# Mutations in a nanobody designed against a Kocuria pyridoxamine 5'-phosphate oxidase family protein

Target sequence: MTDQNPEPAAVLAAFVQRHPGGVLATHPAEGDFPEAAWVNLAVTGSGTIVFATDRRARKALNIGSRPEVSLVVVSGQGQEIQMEALARVLGGSEAEHAADALAIAHGESAEDPAYLCVVGLEPRWMRWVDVETSPPVMEENDL

Starting nanobody (numbered sequentially): DVQLQASGGGSVQAGGSLRLSCVASQNLFDLPVMGWYRQVPGSQRERVALIEDDKTAYAGSVEGRFTISRDNAKNSIYLQMNNLKPEDSAVYYCRADGDDIYWGQGTQVTVSS

Modelled complex:
Amino acid sequence: MTDQNPEPAAVLAAFVQRHPGGVLATHPAEGDFPEAAWVNLAVTGSGTIVFATDRRARKALNIGSRPEVSLVVVSGQGQEIQMEALARVLGGSEAEHAADALAIAHGESAEDPAYLCVVGLEPRWMRWVDVETSPPVMEENDL
Amino acid sequence: DVQLQASGGGSVQAGGSLRLSCVASQNLFDLPVMGWYRQVPGSQRERVALIEDDKTAYAGSVEGRFTISRDNAKNSIYLQMNNLKPEDSAVYYCRADGDDIYWGQGTQVTVSS
Repeated sequence: MTDQNPEPAAVLAAFVQRHPGGVLATHPAEGDFPEAAWVNLAVTGSGTIVFATDRRARKALNIGSRPEVSLVVVSGQGQEIQMEALARVLGGSEAEHAADALAIAHGESAEDPAYLCVVGLEPRWMRWVDVETSPPVMEENDL
Repeated sequence: DVQLQASGGGSVQAGGSLRLSCVASQNLFDLPVMGWYRQVPGSQRERVALIEDDKTAYAGSVEGRFTISRDNAKNSIYLQMNNLKPEDSAVYYCRADGDDIYWGQGTQVTVSS
């Protein structure tokens, strides 16, 4: 973190930019178990965290059924952000901004273009964890 | 409203080079992501190259041959196209991501074998 009093949303966005992937958990549209999957992440110019998926994938169907999701992003070096967010399928220019951000972060999508959708995350809560500090840090913020 | 003016298209033999330019009507600070797309008749526009600050992305078909660059002082981006192939023939469009998505007109590139 580079600022003495950074806004939590800015901390989240910067961390995702440095570590552009994480585990997304969604409510099952069918069945009983929480469902988790890796997603490649990007941050748009407006600060929105986004990922792309096939609209037929389980995570997309789950989000369509219920938009409450959680996400874990890790540095691999003892830092972690946990967050709760509302997921929203993006359209129009918002989806185009997100697709560009994802292309810059990860290159061309492997998904079939006919079924590609882009999802934006609206954070509602986050926890910052750093186990490499002394003492270790754990901070929570409503968003 | 943002206006984008693309230029630099033309005809060239395979293996040749062209440099496209795109001038924006406003400061590029407000247009963080810019790029080039191309379209052949009957197909959708395809992404060719994007630039955001010092980060770039390229279509696989042009990587290593095309270079996008940005000059904030001139409110411009450029596409240096080397080792052109007939399949690169298309109308090339400049695009900018600001508060909305903005498109330039087109500049024709024709590569003859």

All structures and binding effects described here are computed, and none has been measured.

## Round 1: D97S, G98L, D99G

This CDR3 triple mutant is a poorer predicted binder than the starting sequence. Originally, binder D97 rests against target H97 and near the like-charged target D100, while G98 and D99 graze H97. The mutant cannot be placed reliably, so removing the charge clash is not enough in this combination.

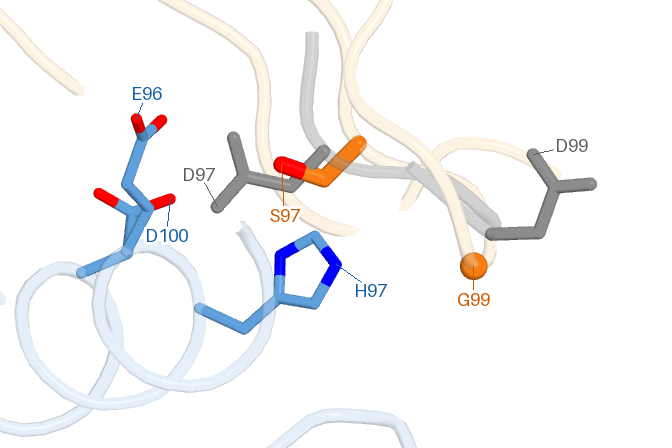
D97S and D99G near target E96, H97 and D100, with old side chains gray, new ones orange and target residues blue. Here and below, any dashes link polar atoms that lie close in one sampled model; the text goes by what most predictions agree on, which may be fewer bonds.

## Round 2: V33K, Y58F, D100P

With these three mutations, the nanobody is predicted to bind far worse. The replaced residues make only glancing contacts: V33 with target D100, Y58 with target E108, and the binder's own D100 with target S93 and H97. No dependable complex emerges. Proline may distort CDR3, although its effect is not isolated.

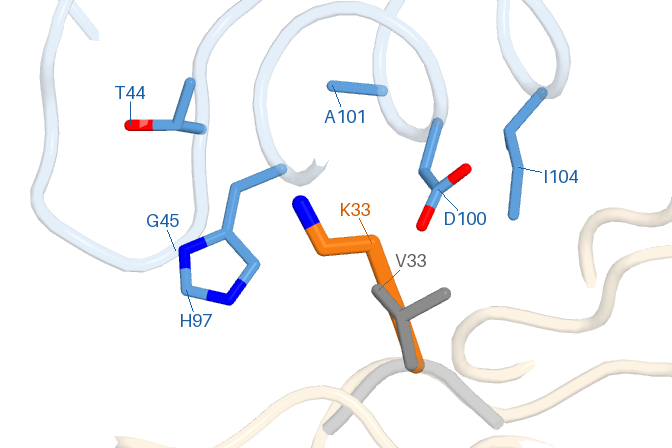
V33K near target H97, D100 and I104.

## Round 3: P32E, D53G

The calculation favors this pair, which becomes the parent sequence. In CDR1, P32 has no persistent target contact, whereas E32 reaches target G45, and neighboring V33 now settles against target D100. CDR2 position 53 makes no lasting contact before or after. The added CDR1 contacts may explain the gain, but D53G could contribute indirectly.

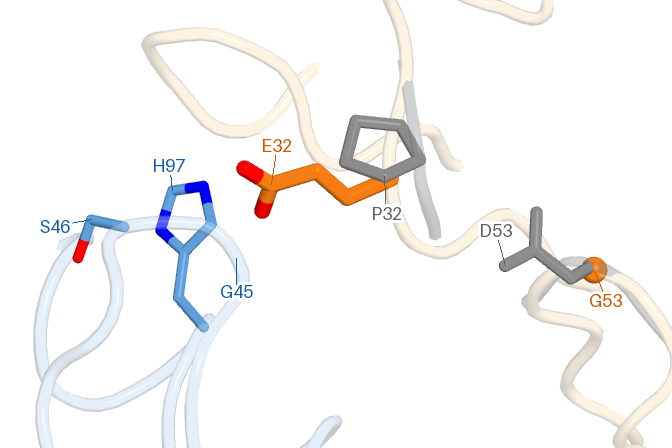
P32E and D53G, with target G45, S46 and H97.

## Round 4: D97F, D99L

The double mutant is a far poorer predicted binder than the parent sequence. Two CDR3 aspartates, one against target H97 and one just brushing it, become bulky and hydrophobic, and no trustworthy binding mode is found. The ring may fit poorly, or the loop may need D99.

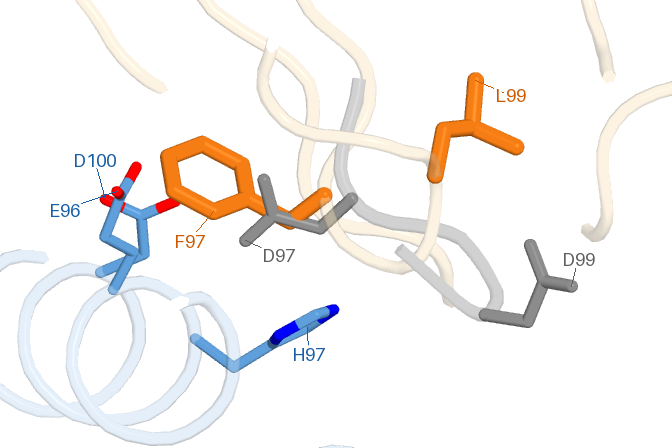
D97F and D99L laid onto the parent's pose, beside target E96, H97 and D100.

## Round 5: E52K, D97N, D99Y

These mutations are strongly disfavored by the calculation. E52K reverses a CDR2 charge that lies against the nonpolar target I104, D97N neutralizes the charge near target D100, and D99Y puts a ring at the edge of target H97. Less negative charge might seem to suit this acidic helix, yet the mutant's placement is uncertain.

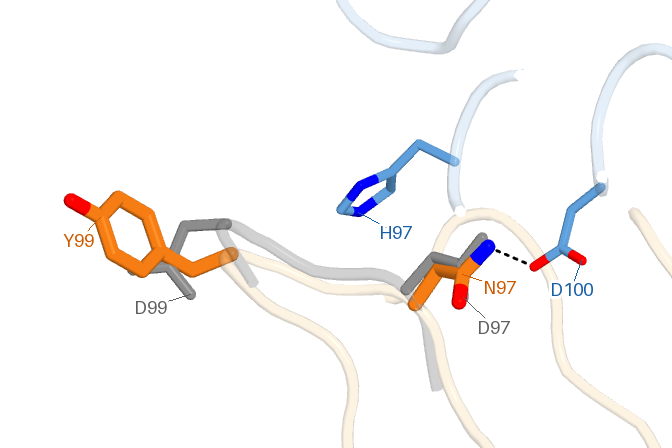
D97N and D99Y near target H97 and D100.

## Round 6: D99N, I101S

This variant is predicted to bind much worse than the parent sequence. Binder D99 only skims target H97, but I101 lies across target S93, E96 and H97. The complex is no longer well defined, plausibly because serine is too small and polar to cover that surface, though D99N may also matter.

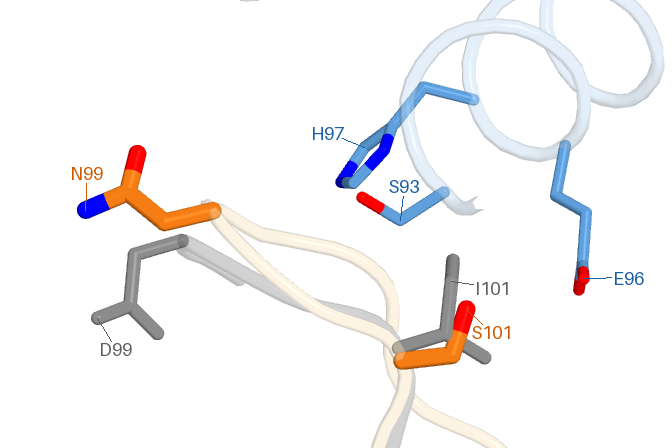
I101S and D99N laid onto the parent's pose, beside target S93, E96 and H97.

## Round 7: L50N, I101N

The two asparagines give a much poorer predicted binder. In the parent sequence, L50 of CDR2 covers target D100 and I104, while I101 of CDR3 covers S93, E96 and H97 earlier in the helix. The mutant finds no reliable position, which suggests that at least one site needs a nonpolar side chain.

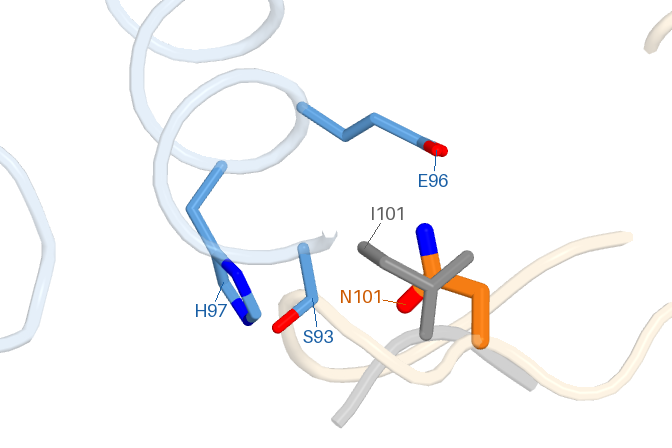
I101N laid onto the parent's pose, beside target S93, E96 and H97.

## Round 8: M34L, G98L

This pair is disfavored by the calculation. Binder position 34 has no stable target contact with either side chain. G98 forms a backbone hydrogen bond to target H97, which dwindles to a marginal contact with L98. Glycine may permit a loop conformation that leucine resists, consistent with round 1.

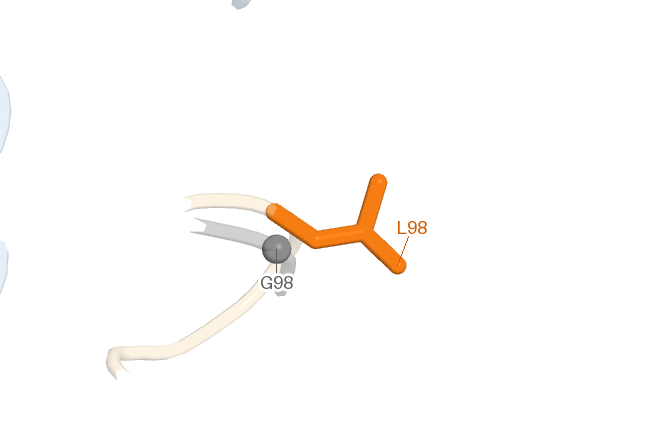
G98L, with no target residue close enough to be drawn.

## Round 9: L31F, V33S, D97L

The triple mutant is a better predicted binder and becomes the parent sequence. L97 spreads over target E96, H97 and D100 without the repulsion expected from aspartate. S33 replaces valine's nonpolar contact with a hydrogen bond to target D100, while position 31 still makes no lasting contact. Binder E32 now lies against target H97 and hydrogen-bonds to it and to the G45 backbone.

These gains appear to outweigh losses in the framework, where Y37 gives up its hydrogen bond to target D100, and R47 its salt bridge to D100 and contact with A103. No single mutation can be credited.

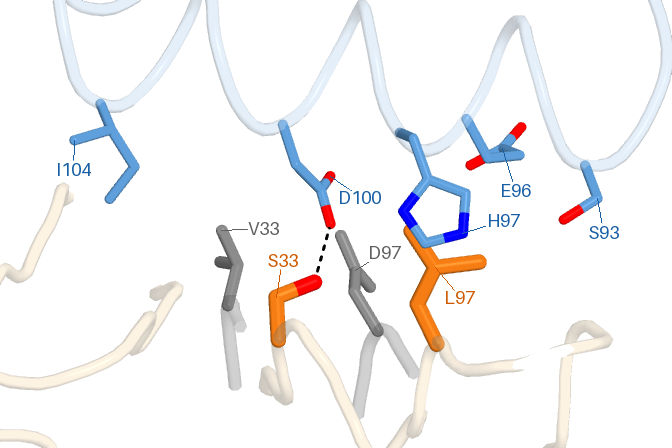
D97L and V33S near target S93, E96, H97, D100 and I104.

## Round 10: E32L, E52Y, L97D

This combination is predicted to bind far worse than the new parent sequence. Leucine cannot reproduce the side-chain hydrogen bonding of E32 near target G45 and H97, tyrosine adds bulk beside target I104, and D97 restores a negative charge near the acidic helix. Any of these could explain why no convincing complex forms.

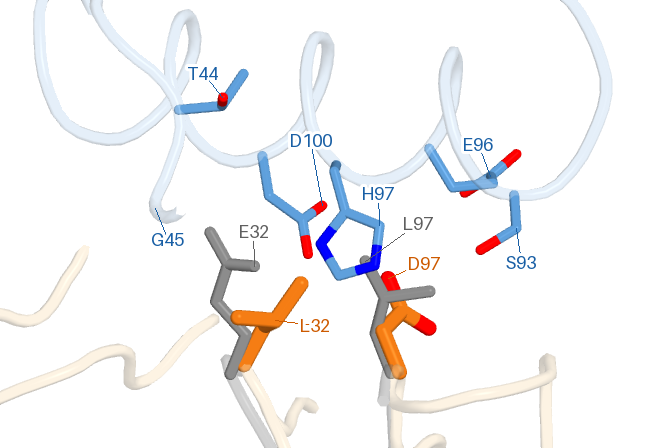
E32L and L97D laid onto the parent's pose, beside target G45, E96, H97 and D100.

## Round 11: S33N, L97Q

The calculation strongly disfavors these two amides. S33N enlarges the residue that hydrogen-bonds to target D100, and L97Q puts a polar tip on the one covering target E96, H97 and D100. The binding mode becomes uncertain, suggesting that size at 33, nonpolar character at 97, or both are important.

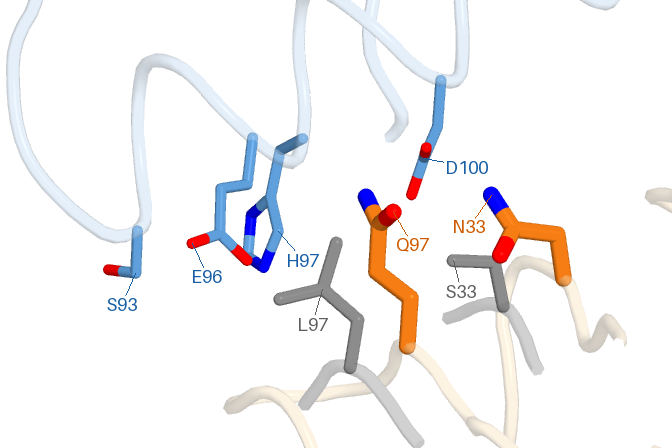
L97Q and S33N near target S93, E96, H97 and D100.

## Round 12: L50P, I101H

The resulting nanobody is a far poorer predicted binder. In the parent sequence, L50 contacts target D100 and I101 contacts target E96, and the mutant cannot be docked with confidence. Proline may disturb the strand leading into CDR2, and histidine is flatter and more polar than isoleucine.

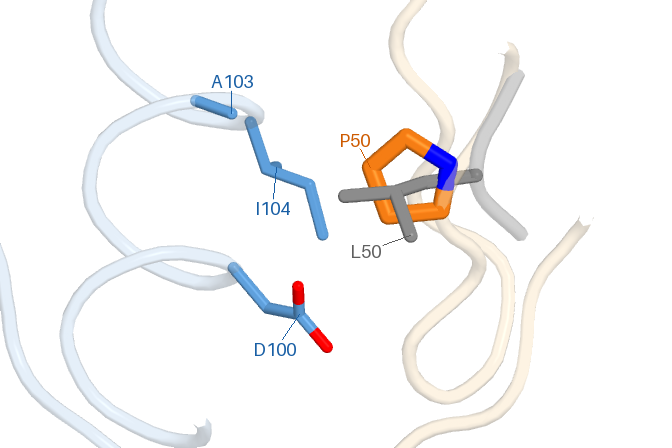
L50P near target D100, A103 and I104.

## Round 13: S33H, K55L

This mutant is predicted to bind much worse. H33 keeps the hydrogen bond to target D100 and also leans against it, and L55 touches target I104 as lysine did. Binder R47 regains its salt bridge to target D100, while E52 loses contact with I104. These modest changes do not explain so large a decline.

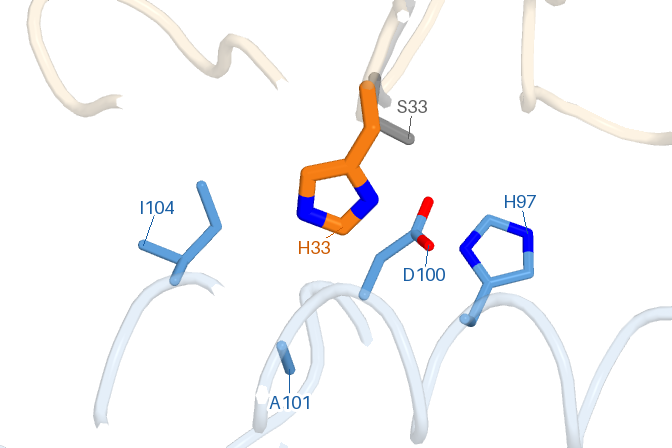
S33H near target H97, D100, A101 and I104.

## Round 14: S33G, R95Y

Together these mutations are heavily disfavored by the calculation. Glycine lacks the hydroxyl that S33 offers target D100, and tyrosine cannot replace the salt bridges from R95 in CDR3 to target E96 and D100. No reliable complex remains, probably because both acidic residues lose polar partners at once.

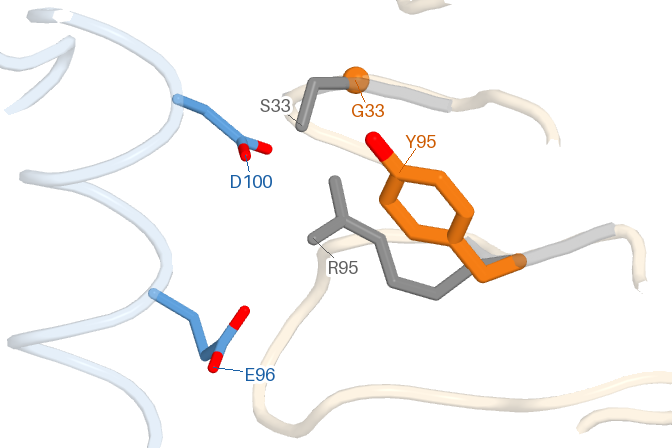
R95Y and S33G laid onto the parent's pose, beside target E96 and D100.

## Round 15: M34L, E52L

This pair is predicted to bind better and is carried forward. Whereas E52 touches only target I104, L52 contacts both I104 and D100, although binder E32 loses its hydrogen bond to the target G45 backbone. Leucine plausibly suits the site because it covers nonpolar surface without charge or an aromatic ring's bulk. L34, like methionine, makes no lasting target contact, but an indirect contribution cannot be excluded.

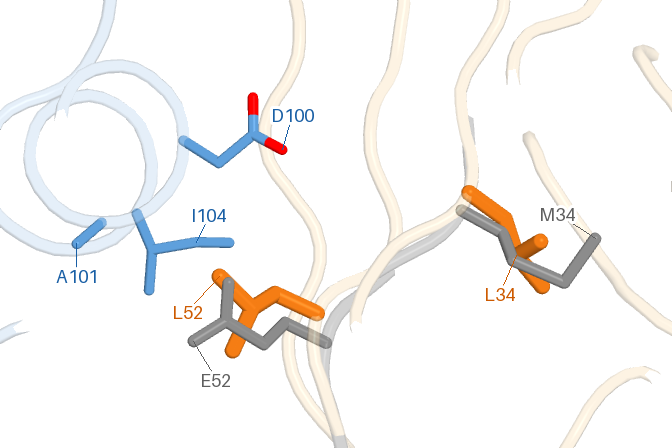
E52L and M34L, with target D100, A101 and I104.

## Final design and what the predictions favor

The best design combines the mutations of rounds 3, 9 and 15. It is a far better predicted binder than the starting nanobody, and its interface is modelled with confidence.

Final sequence: DVQLQASGGGSVQAGGSLRLSCVASQNLFDFESLGWYRQVPGSQRERVALILGDKTAYAGSVEGRFTISRDNAKNSIYLQMNNLKPEDSAVYYCRALGDDIYWGQGTQVTVSS

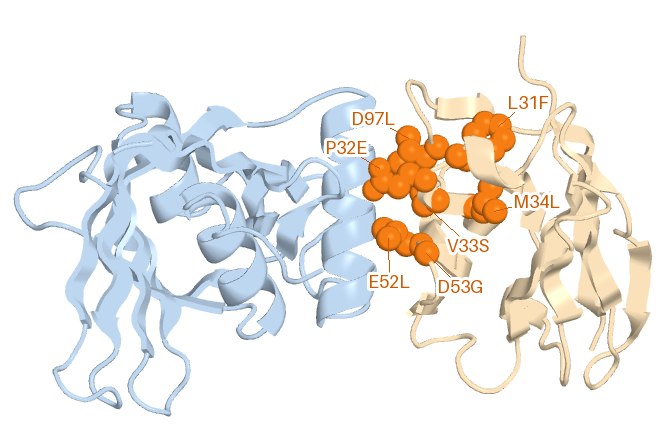
The whole final complex, with the target pale blue, the binder pale orange and side chains that differ from the start as orange spheres.

The predictions favor a binder that covers the target helix from S93 to I104 with aliphatic side chains while giving its acidic residues polar partners. Binder L97 and I101 cover the S93 and E96 end, and L50 and L52 cover target D100 and I104, with K55 and A57 also against I104.

Binder R95 forms salt bridges to target E96 and D100, and D100 also pairs with R47 and the small hydroxyl side chain of S33. Target H97 hydrogen-bonds to binder E32 and the G98 backbone, while target S93 bonds to the D99 backbone. At the periphery, framework Q44 bonds to the target A114 backbone, and the G60 backbone to target E108.

The calculations argue against negative charge at binder positions 52 and 97, polar replacements at 50, 97 and 101, large residues at 33, and loss of G98 or R95. Added bulk is no general remedy, since variants with aromatics at 52 or 97 are also disfavored. Because every round changes several residues, these preferences are inferred from combinations.